# Designing a minibinder for an Elysia thioredoxin domain-containing protein

The target is a thioredoxin domain-containing protein from Elysia, possibly a single domain of it.

Target sequence: MPGYVLAALAPWLKSLAALSTATLHRGWGENIEWHSFNDAMKKAASENKHIMVIIHVMTCPACISNKYWFSRSKAIAELSQHFVMVNAQPSEIPRVIKELAPDGHYVPRILFMTPNGRVLRGVGTGHPEYNYVYMDEHQLVRNMKNLATRGAR

Starting binder sequence: MKVRFGDAEFELDPKALTLTLTKPSADGKIVPDPSRPTVREFASFFVVAVRDGDDVWDVMVPKP

Folding the sequences together gives this model.
Amino acid sequence: MPGYVLAALAPWLKSLAALSTATLHRGWGENIEWHSFNDAMKKAASENKHIMVIIHVMTCPACISNKYWFSRSKAIAELSQHFVMVNAQPSEIPRVIKELAPDGHYVPRILFMTPNGRVLRGVGTGHPEYNYVYMDEHQLVRNMKNLATRGAR
Amino acid sequence: MKVRFGDAEFELDPKALTLTLTKPSADGKIVPDPSRPTVREFASFFVVAVRDGDDVWDVMVPKP
Repeated sequence: MPGYVLAALAPWLKSLAALSTATLHRGWGENIEWHSFNDAMKKAASENKHIMVIIHVMTCPACISNKYWFSRSKAIAELSQHFVMVNAQPSEIPRVIKELAPDGHYVPRILFMTPNGRVLRGVGTGHPEYNYVYMDEHQLVRNMKNLATRGAR
Repeated sequence: MKVRFGDAEFELDPKALTLTLTKPSADGKIVPDPSRPTVREFASFFVVAVRDGDDVWDVMVPKP
């Protein structure tokens, strides 16, 4: 049916599209449009949007805790529309060792990047050793709002 | 407290600040990192030091 290209396609095509979208969320929120890192870099540049990159390991305790409050936050889901959203494990991003680990090798990390791929090192929690570790949504939502208003005017 | 990283499992004792391997990874490469404090306590979380072969990771563990 007309409101959706998938509704006009064969049933198996709609199933493939849904699976592709669903497999990218990894528990971080089904209502968020997730992209691979490489696709995100292209989309952010073309749309002039900031990027949010979540570096995680599926079994890590703080990563699991982050998924719980992140995926349940209506504020994060609404704000996500102003960003290109990425979640990735370290092995999926060659840059994670060098460019996406400005203060060390730890999980989880939530980083923000400019549309041209520069990491915004000043956008974090202010922790002296682990600046990109969030323990709840409040400071993350504040940082998202600050960047979204810059991008949205 | 149970801590997982990859397919390995550890027991974190938050009082003793110790990390003990309880289930080895399949390749045996994921172990506690002895080269620095293996468990550190911060206000909101613990940090446990883990190796995956030559790669060294700090893994965050939220406090209950």

All structures and binding effects described here are computed, and however reasonable they look, none has been measured.

## 1. M60I

Met60, in the binder's seventh strand, makes backbone hydrogen bonds with target Ala62 and Val107 and rests against Tyr106, Val107, Pro108, Tyr130 and Val133. M60I is predicted to strengthen binding, and this candidate becomes the reference.

Ile60 keeps all of these interactions and also presses against target Ala62, while binder Ser44 gains contact with target Met135. Isoleucine branches at its β-carbon, which suits a strand, and it probably fills this hydrophobic pocket more snugly than flexible methionine.

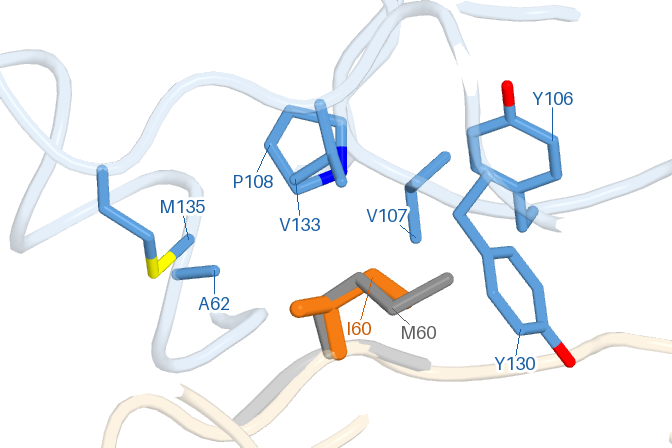
M60I beside target Ala62, Tyr106, Val107, Pro108, Tyr130, Val133 and Met135, with the old side chain gray, the new one orange and target residues blue. Throughout, dashed lines are the polar contacts of just the one model drawn; only those that persist from model to model count as bonds in the text.

## 2. R4N

In the binder's first strand, Arg4 lies against target Thr59. R4N is predicted to be tolerated, with no real gain, so the reference stands. The shorter, neutral Asn4 still reaches Thr59, which suggests that neither arginine's length nor its charge matters much here.

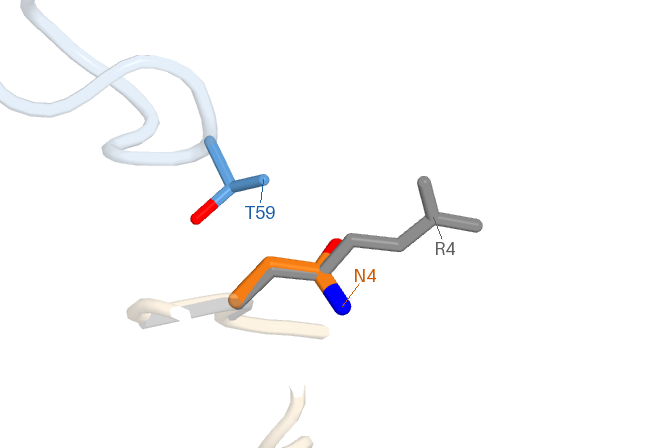
R4N next to target Thr59.

## 3. V61W

Binder Val61, in the seventh strand, touches target Pro61 at the start of a helix. With V61W, the candidate is expected to be a much weaker binder. Trp61 still meets Pro61 but finds no new partner. Its large indole may be hard to accommodate where the strand runs close to the target.

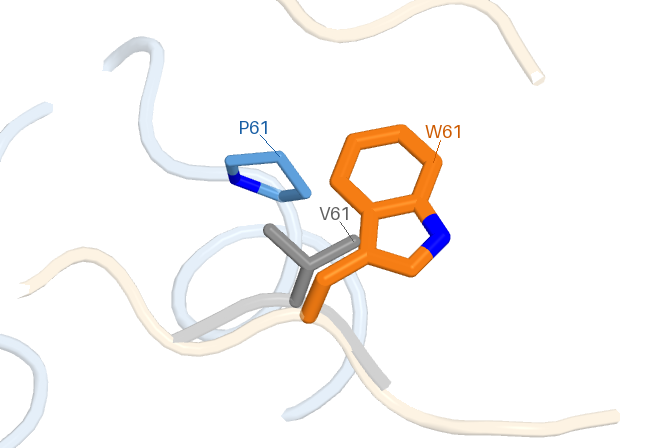
V61W with target Pro61.

## 4. F45Y

Phe45, in the binder's sixth strand, contacts target His127, Tyr130, Val133 and Met135. Adding a hydroxyl through F45Y is predicted to weaken binding.

Tyr45 hydrogen-bonds to His127 and stays against Tyr130 and Met135, but leaves Val133. Target Met135 also trades its contact with binder Ser44 for one with binder Pro62. The new hydrogen bond apparently does not repay the disturbance to a largely nonpolar patch.

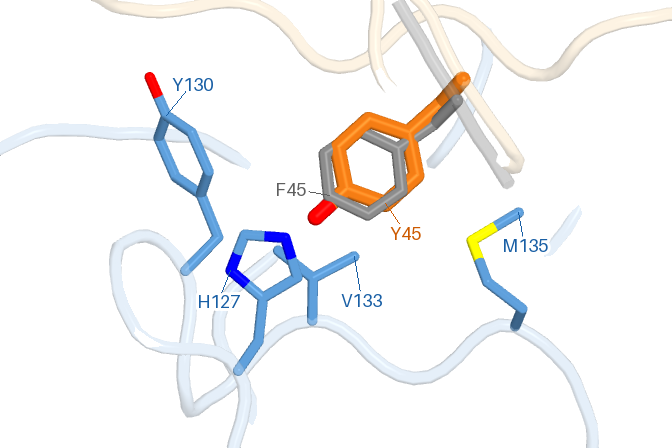
F45Y among target His127, Tyr130, Val133 and Met135.

## 5. V61L

V61L lengthens the binder valine that sits against target Pro61. This replacement is predicted to be severely damaging. Leu61 retains the Pro61 contact, while binder Arg4 loses its contact with target Thr59. Leucine is also aliphatic, so hydrophobicity alone seems insufficient, and valine's small, β-branched shape is probably what fits.

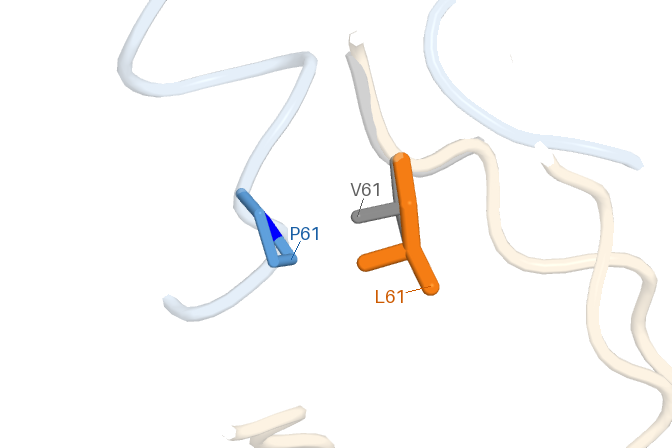
V61L alongside target Pro61.

## 6. V56A

Val56, early in the binder's seventh strand, only grazes target His105. Trimming it with V56A leaves predicted binding about the same, and the replacement is not kept. Ala56 is just as marginally in contact, so the valine's methyl groups seem to contribute little.

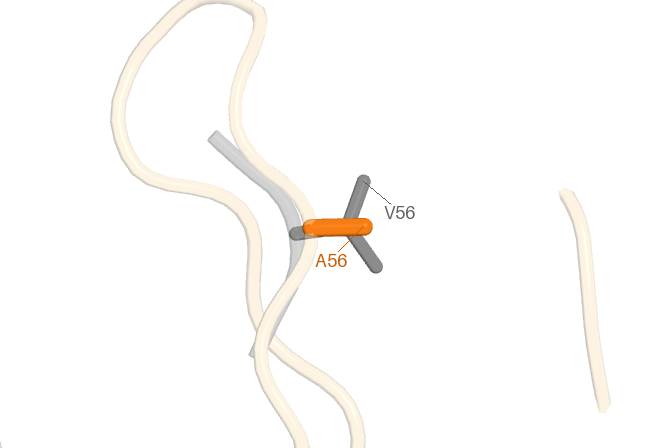
V56A, with no target residue near enough to be drawn.

## 7. I60F

Binder Ile60 occupies the pocket formed by target Ala62, Tyr106, Val107, Pro108, Tyr130 and Val133. I60F puts a ring there and is predicted to weaken binding sharply.

The backbone hydrogen bonds survive, but Phe60 no longer nestles against Ala62, Val107 or Pro108. Binder Phe42, Ser44 and Phe45 also lose contact with target Glu129, Met135 and His127, respectively. The rigid ring probably cannot seat fully and displaces the neighboring parts of the interface.

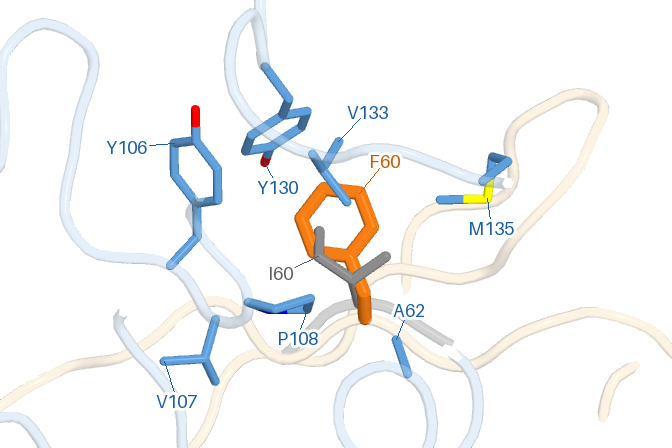
I60F with target Ala62, Tyr106, Val107, Pro108, Tyr130, Val133 and Met135.

## 8. F45V and I60A

This candidate shrinks binder Phe45, which covers target His127 and Met135, and binder Ile60, which fills the pocket by target Val107 and Pro108. Both also touch target Tyr130 and Val133. Together, F45V and I60A are expected to give a far weaker binder.

The complex has no reliable modelled arrangement, so new contacts cannot be assigned. Removing so much nonpolar surface plausibly hollows out the interface, though the share of each replacement is unknown.

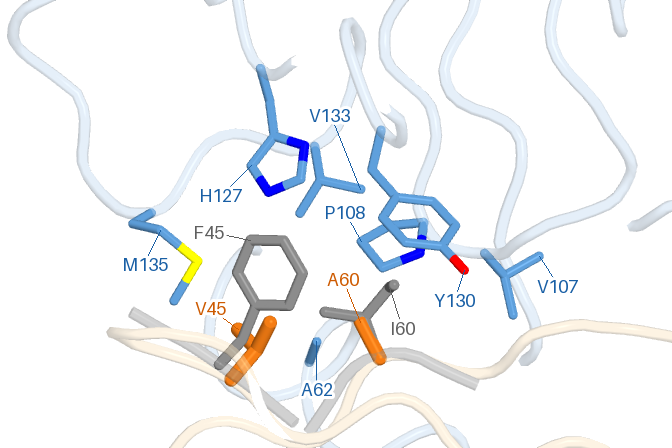
I60A and F45V near target Ala62, Val107, Pro108, His127, Tyr130, Val133 and Met135.

## 9. G6Y and V56H

Gly6, in a binder loop, forms a backbone hydrogen bond to target Thr59, and binder Val56 skims target His105. The combination of G6Y and V56H is predicted to be advantageous, and both enter the reference.

Tyr6 preserves the hydrogen bond and adds contact with target Val57, while His56 remains at the fringe of His105. Covering Val57 could help, but the replacements arrive together and neither can be credited alone.

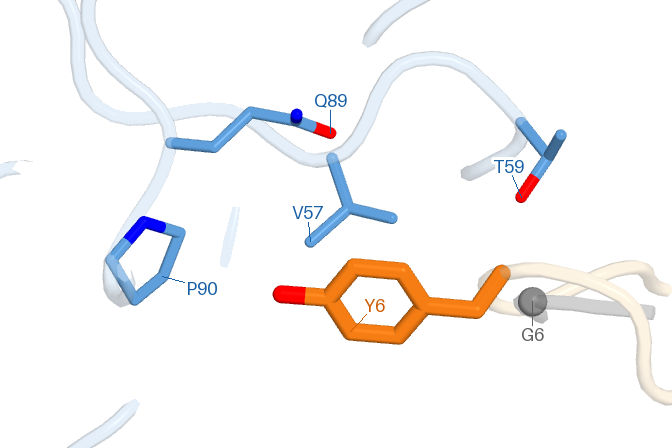
G6Y near target Val57, Thr59, Gln89 and Pro90.

## 10. F5W and D58S

Phe5, in the binder's first strand, leans on target Val57. Binder Asp58 pairs its backbone with target His105 and Val107, lies against Tyr106 and Tyr130, and hydrogen-bonds to Tyr130. Making F5W and D58S together is predicted to weaken binding greatly.

The model cannot place this binder with confidence. Tryptophan may crowd the Val57 surface, or serine may be too short to reach Tyr130, and this candidate cannot separate the two possibilities.

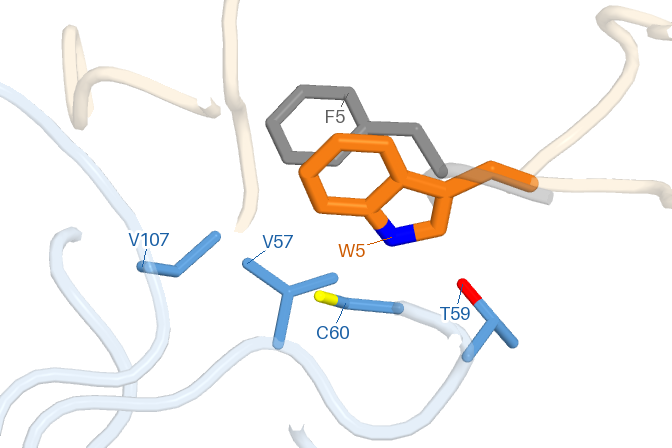
F5W, laid onto the earlier design's pose, with target Val57, Thr59, Cys60 and Val107.

## 11. P62N

At the end of the binder's seventh strand, Pro62 rests against target Pro61 and Ala62. P62N is predicted to be highly damaging. No dependable binding geometry emerges. Proline offers a compact nonpolar ring and restrains the backbone, and asparagine probably substitutes for neither property.

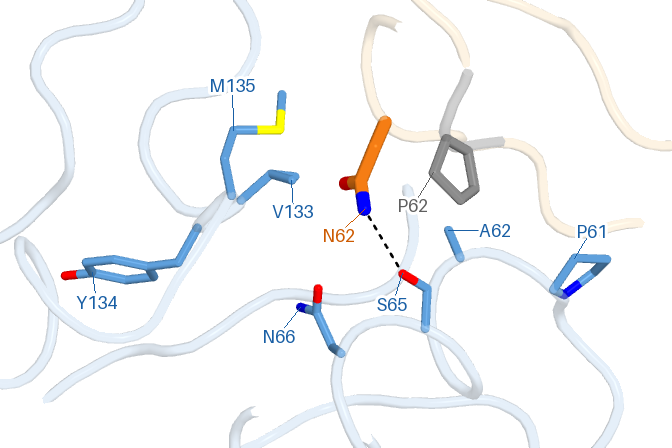
P62N with target Pro61, Ala62, Ser65, Asn66, Val133, Tyr134 and Met135.

## 12. P62K

P62K swaps the same binder proline, which touches target Pro61 and Ala62, for a long, charged residue. A much weaker binder is expected. Its position on the target is again uncertain. With both a neutral and a charged replacement faring so poorly, the loss of proline itself is the likeliest cause.

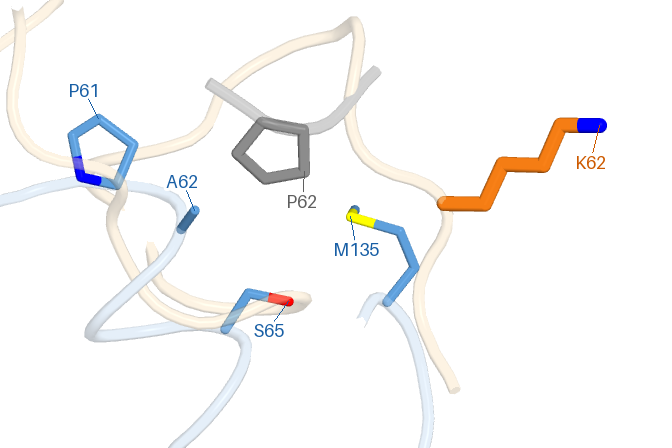
P62K, overlaid on the earlier design's pose, near target Pro61, Ala62, Ser65 and Met135.

## 13. V61M

V61M places a flexible, unbranched side chain where binder Val61 meets target Pro61. Binding is predicted to weaken markedly, and the model yields no trustworthy complex. Tryptophan, leucine and methionine are all larger than valine and all lack its β-branch, so crowding, poorer strand preference or both could explain their shared outcome.

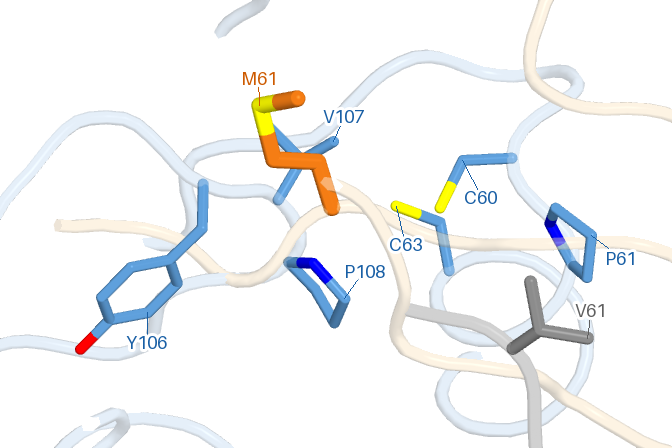
V61M, set on the earlier design's pose, with target Cys60, Pro61, Cys63, Tyr106, Val107 and Pro108.

## 14. T38V

Thr38 sits in a binder loop and has no lasting contact with the target. T38V, which exchanges its hydroxyl for a methyl, is predicted to strengthen binding and is carried into the reference.

Val38 does not engage the target either. The only gain is between binder Phe45 and target Val133, a contact already seen in some earlier models. The contacts do not explain this result, although an effect on the binder's own fold is possible.

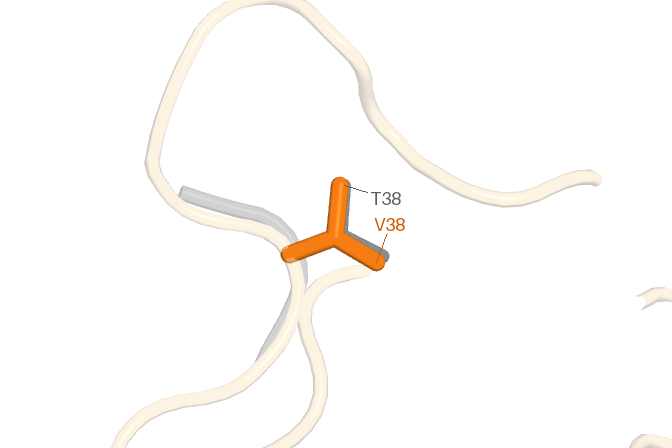
T38V, with no target residue close enough to show.

## 15. V3I

From the binder's first strand, Val3 touches target Pro61. V3I is predicted to be tolerated without improving binding, and valine stays. Ile3 makes the same contact. There seems to be room for a slightly larger β-branched residue, but little for the extra carbon to gain.

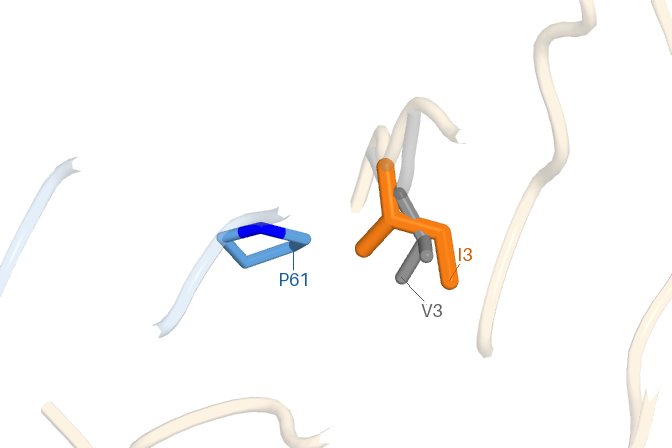
V3I beside target Pro61.

## 16. Y6P

Binder Tyr6 covers target Val57 and hydrogen-bonds through its backbone to Thr59. With Y6P, the candidate is expected to bind about as well as the reference, which is retained.

Pro6 keeps the Thr59 bond but gives up Val57, and binder Phe5 picks up target Val107. The tyrosine ring therefore appears dispensable, perhaps because a stiffer loop or the new Phe5 contact compensates.

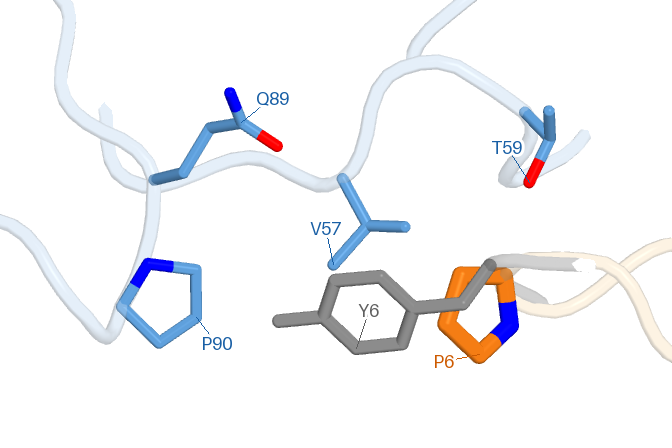
Y6P with target Val57, Thr59, Gln89 and Pro90.

## 17. F45Y

F45Y now comes in a reference carrying Tyr6, Val38 and His56, where binder Phe45 still contacts target His127, Tyr130, Val133 and Met135. The replacement is again predicted to be damaging.

Tyr45 hydrogen-bonds to His127 and this time keeps Val133, and binder Arg40 gains a hydrogen bond to target Tyr130. However, binder Phe42, Ser44 and Ile60 lose contact with target Glu129, Met135 and Tyr106, respectively. In both backgrounds, accommodating the hydroxyl seems to loosen the surrounding fit.

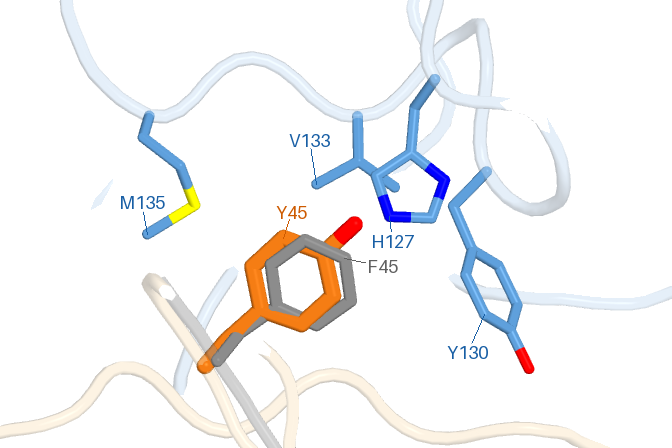
F45Y shown with target His127, Tyr130, Val133 and Met135.

## 18. V3Y

V3Y brings a large ring to the spot where binder Val3 meets target Pro61. This candidate is expected to be a weaker binder. Tyr3 touches Pro61 and adds no other partner. Since isoleucine is tolerated, the position probably prefers a modest, β-branched aliphatic side chain.

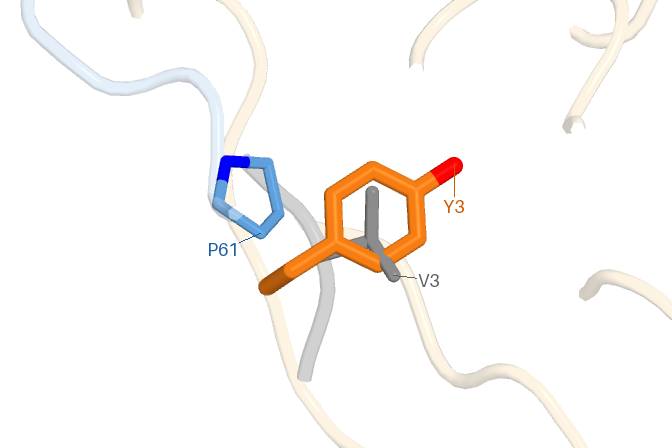
V3Y next to target Pro61.

## 19. Y6D

Y6D puts an acid in place of binder Tyr6, which lies against target Val57 and bonds through its backbone to Thr59. It is predicted to weaken binding.

Asp6 holds the Thr59 bond and loses Val57. Proline loses that contact too without a penalty, so the likelier costs are an unpaired charge near a nonpolar surface and the lack of any compensating contact.

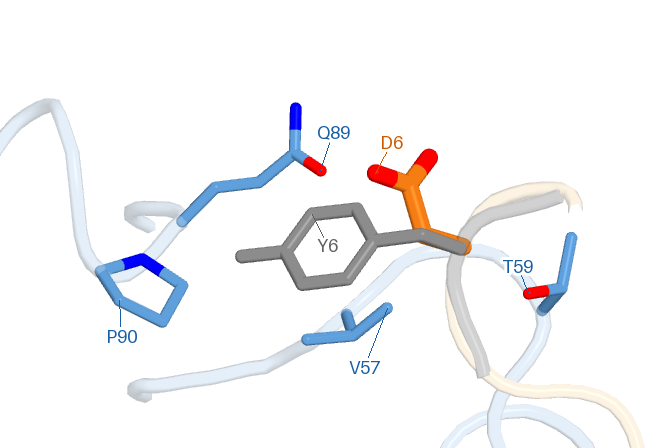
Y6D near target Val57, Thr59, Gln89 and Pro90.

## The final design

Candidate 14 is the best overall, carrying G6Y, T38V, V56H and M60I. It is expected to be a far stronger binder than the starting design, and its interface is modelled with confidence.

Final binder sequence: MKVRFYDAEFELDPKALTLTLTKPSADGKIVPDPSRPVVREFASFFVVAVRDGDDHWDVIVPKP

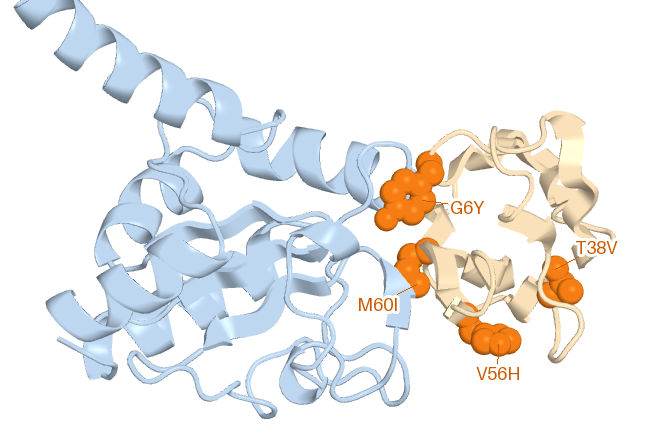
The whole final complex, with the target pale blue, the binder pale orange and side chains that differ from the start as orange spheres.

## What this target wants from a binder

The predictions favor a binder strand, spanning residues 57 to 62, that pairs its backbone with target His105 and Val107 and hydrogen-bonds to target Ala62. Binder position 60 does best with isoleucine, ahead of methionine and far ahead of phenylalanine. Position 61 favors small, β-branched valine, and position 62 favors proline. Binder Trp57 covers target Pro90 and residues 105 to 107, Val59 meets target Cys60, and Asp58 bonds to target Tyr130, though none is varied alone.

Beside this strand, binder Phe42, Phe45 and Val47 gather around target Tyr130, with plain phenylalanine preferred to tyrosine at 45. Salt bridges join binder Arg40 to target Glu129 and binder Asp55 to target Arg95, but their value is untested. Away from the contact surface, valine is favored over threonine at binder position 38.

The binder's N-terminal region, facing target Val57, Thr59 and Pro61, is more permissive. It accepts valine or isoleucine at 3, arginine or asparagine at 4, and tyrosine or proline at 6, where the backbone bond to Thr59 persists in every variant with a defined pose.

The predictions argue against an aromatic ring at binder position 3 or 60, aspartate at 6, larger side chains at 61, polar replacements for Pro62, and shrinking 45 and 60 together. A close nonpolar fit along the paired strand appears to matter more than added bulk or an extra hydrogen bond.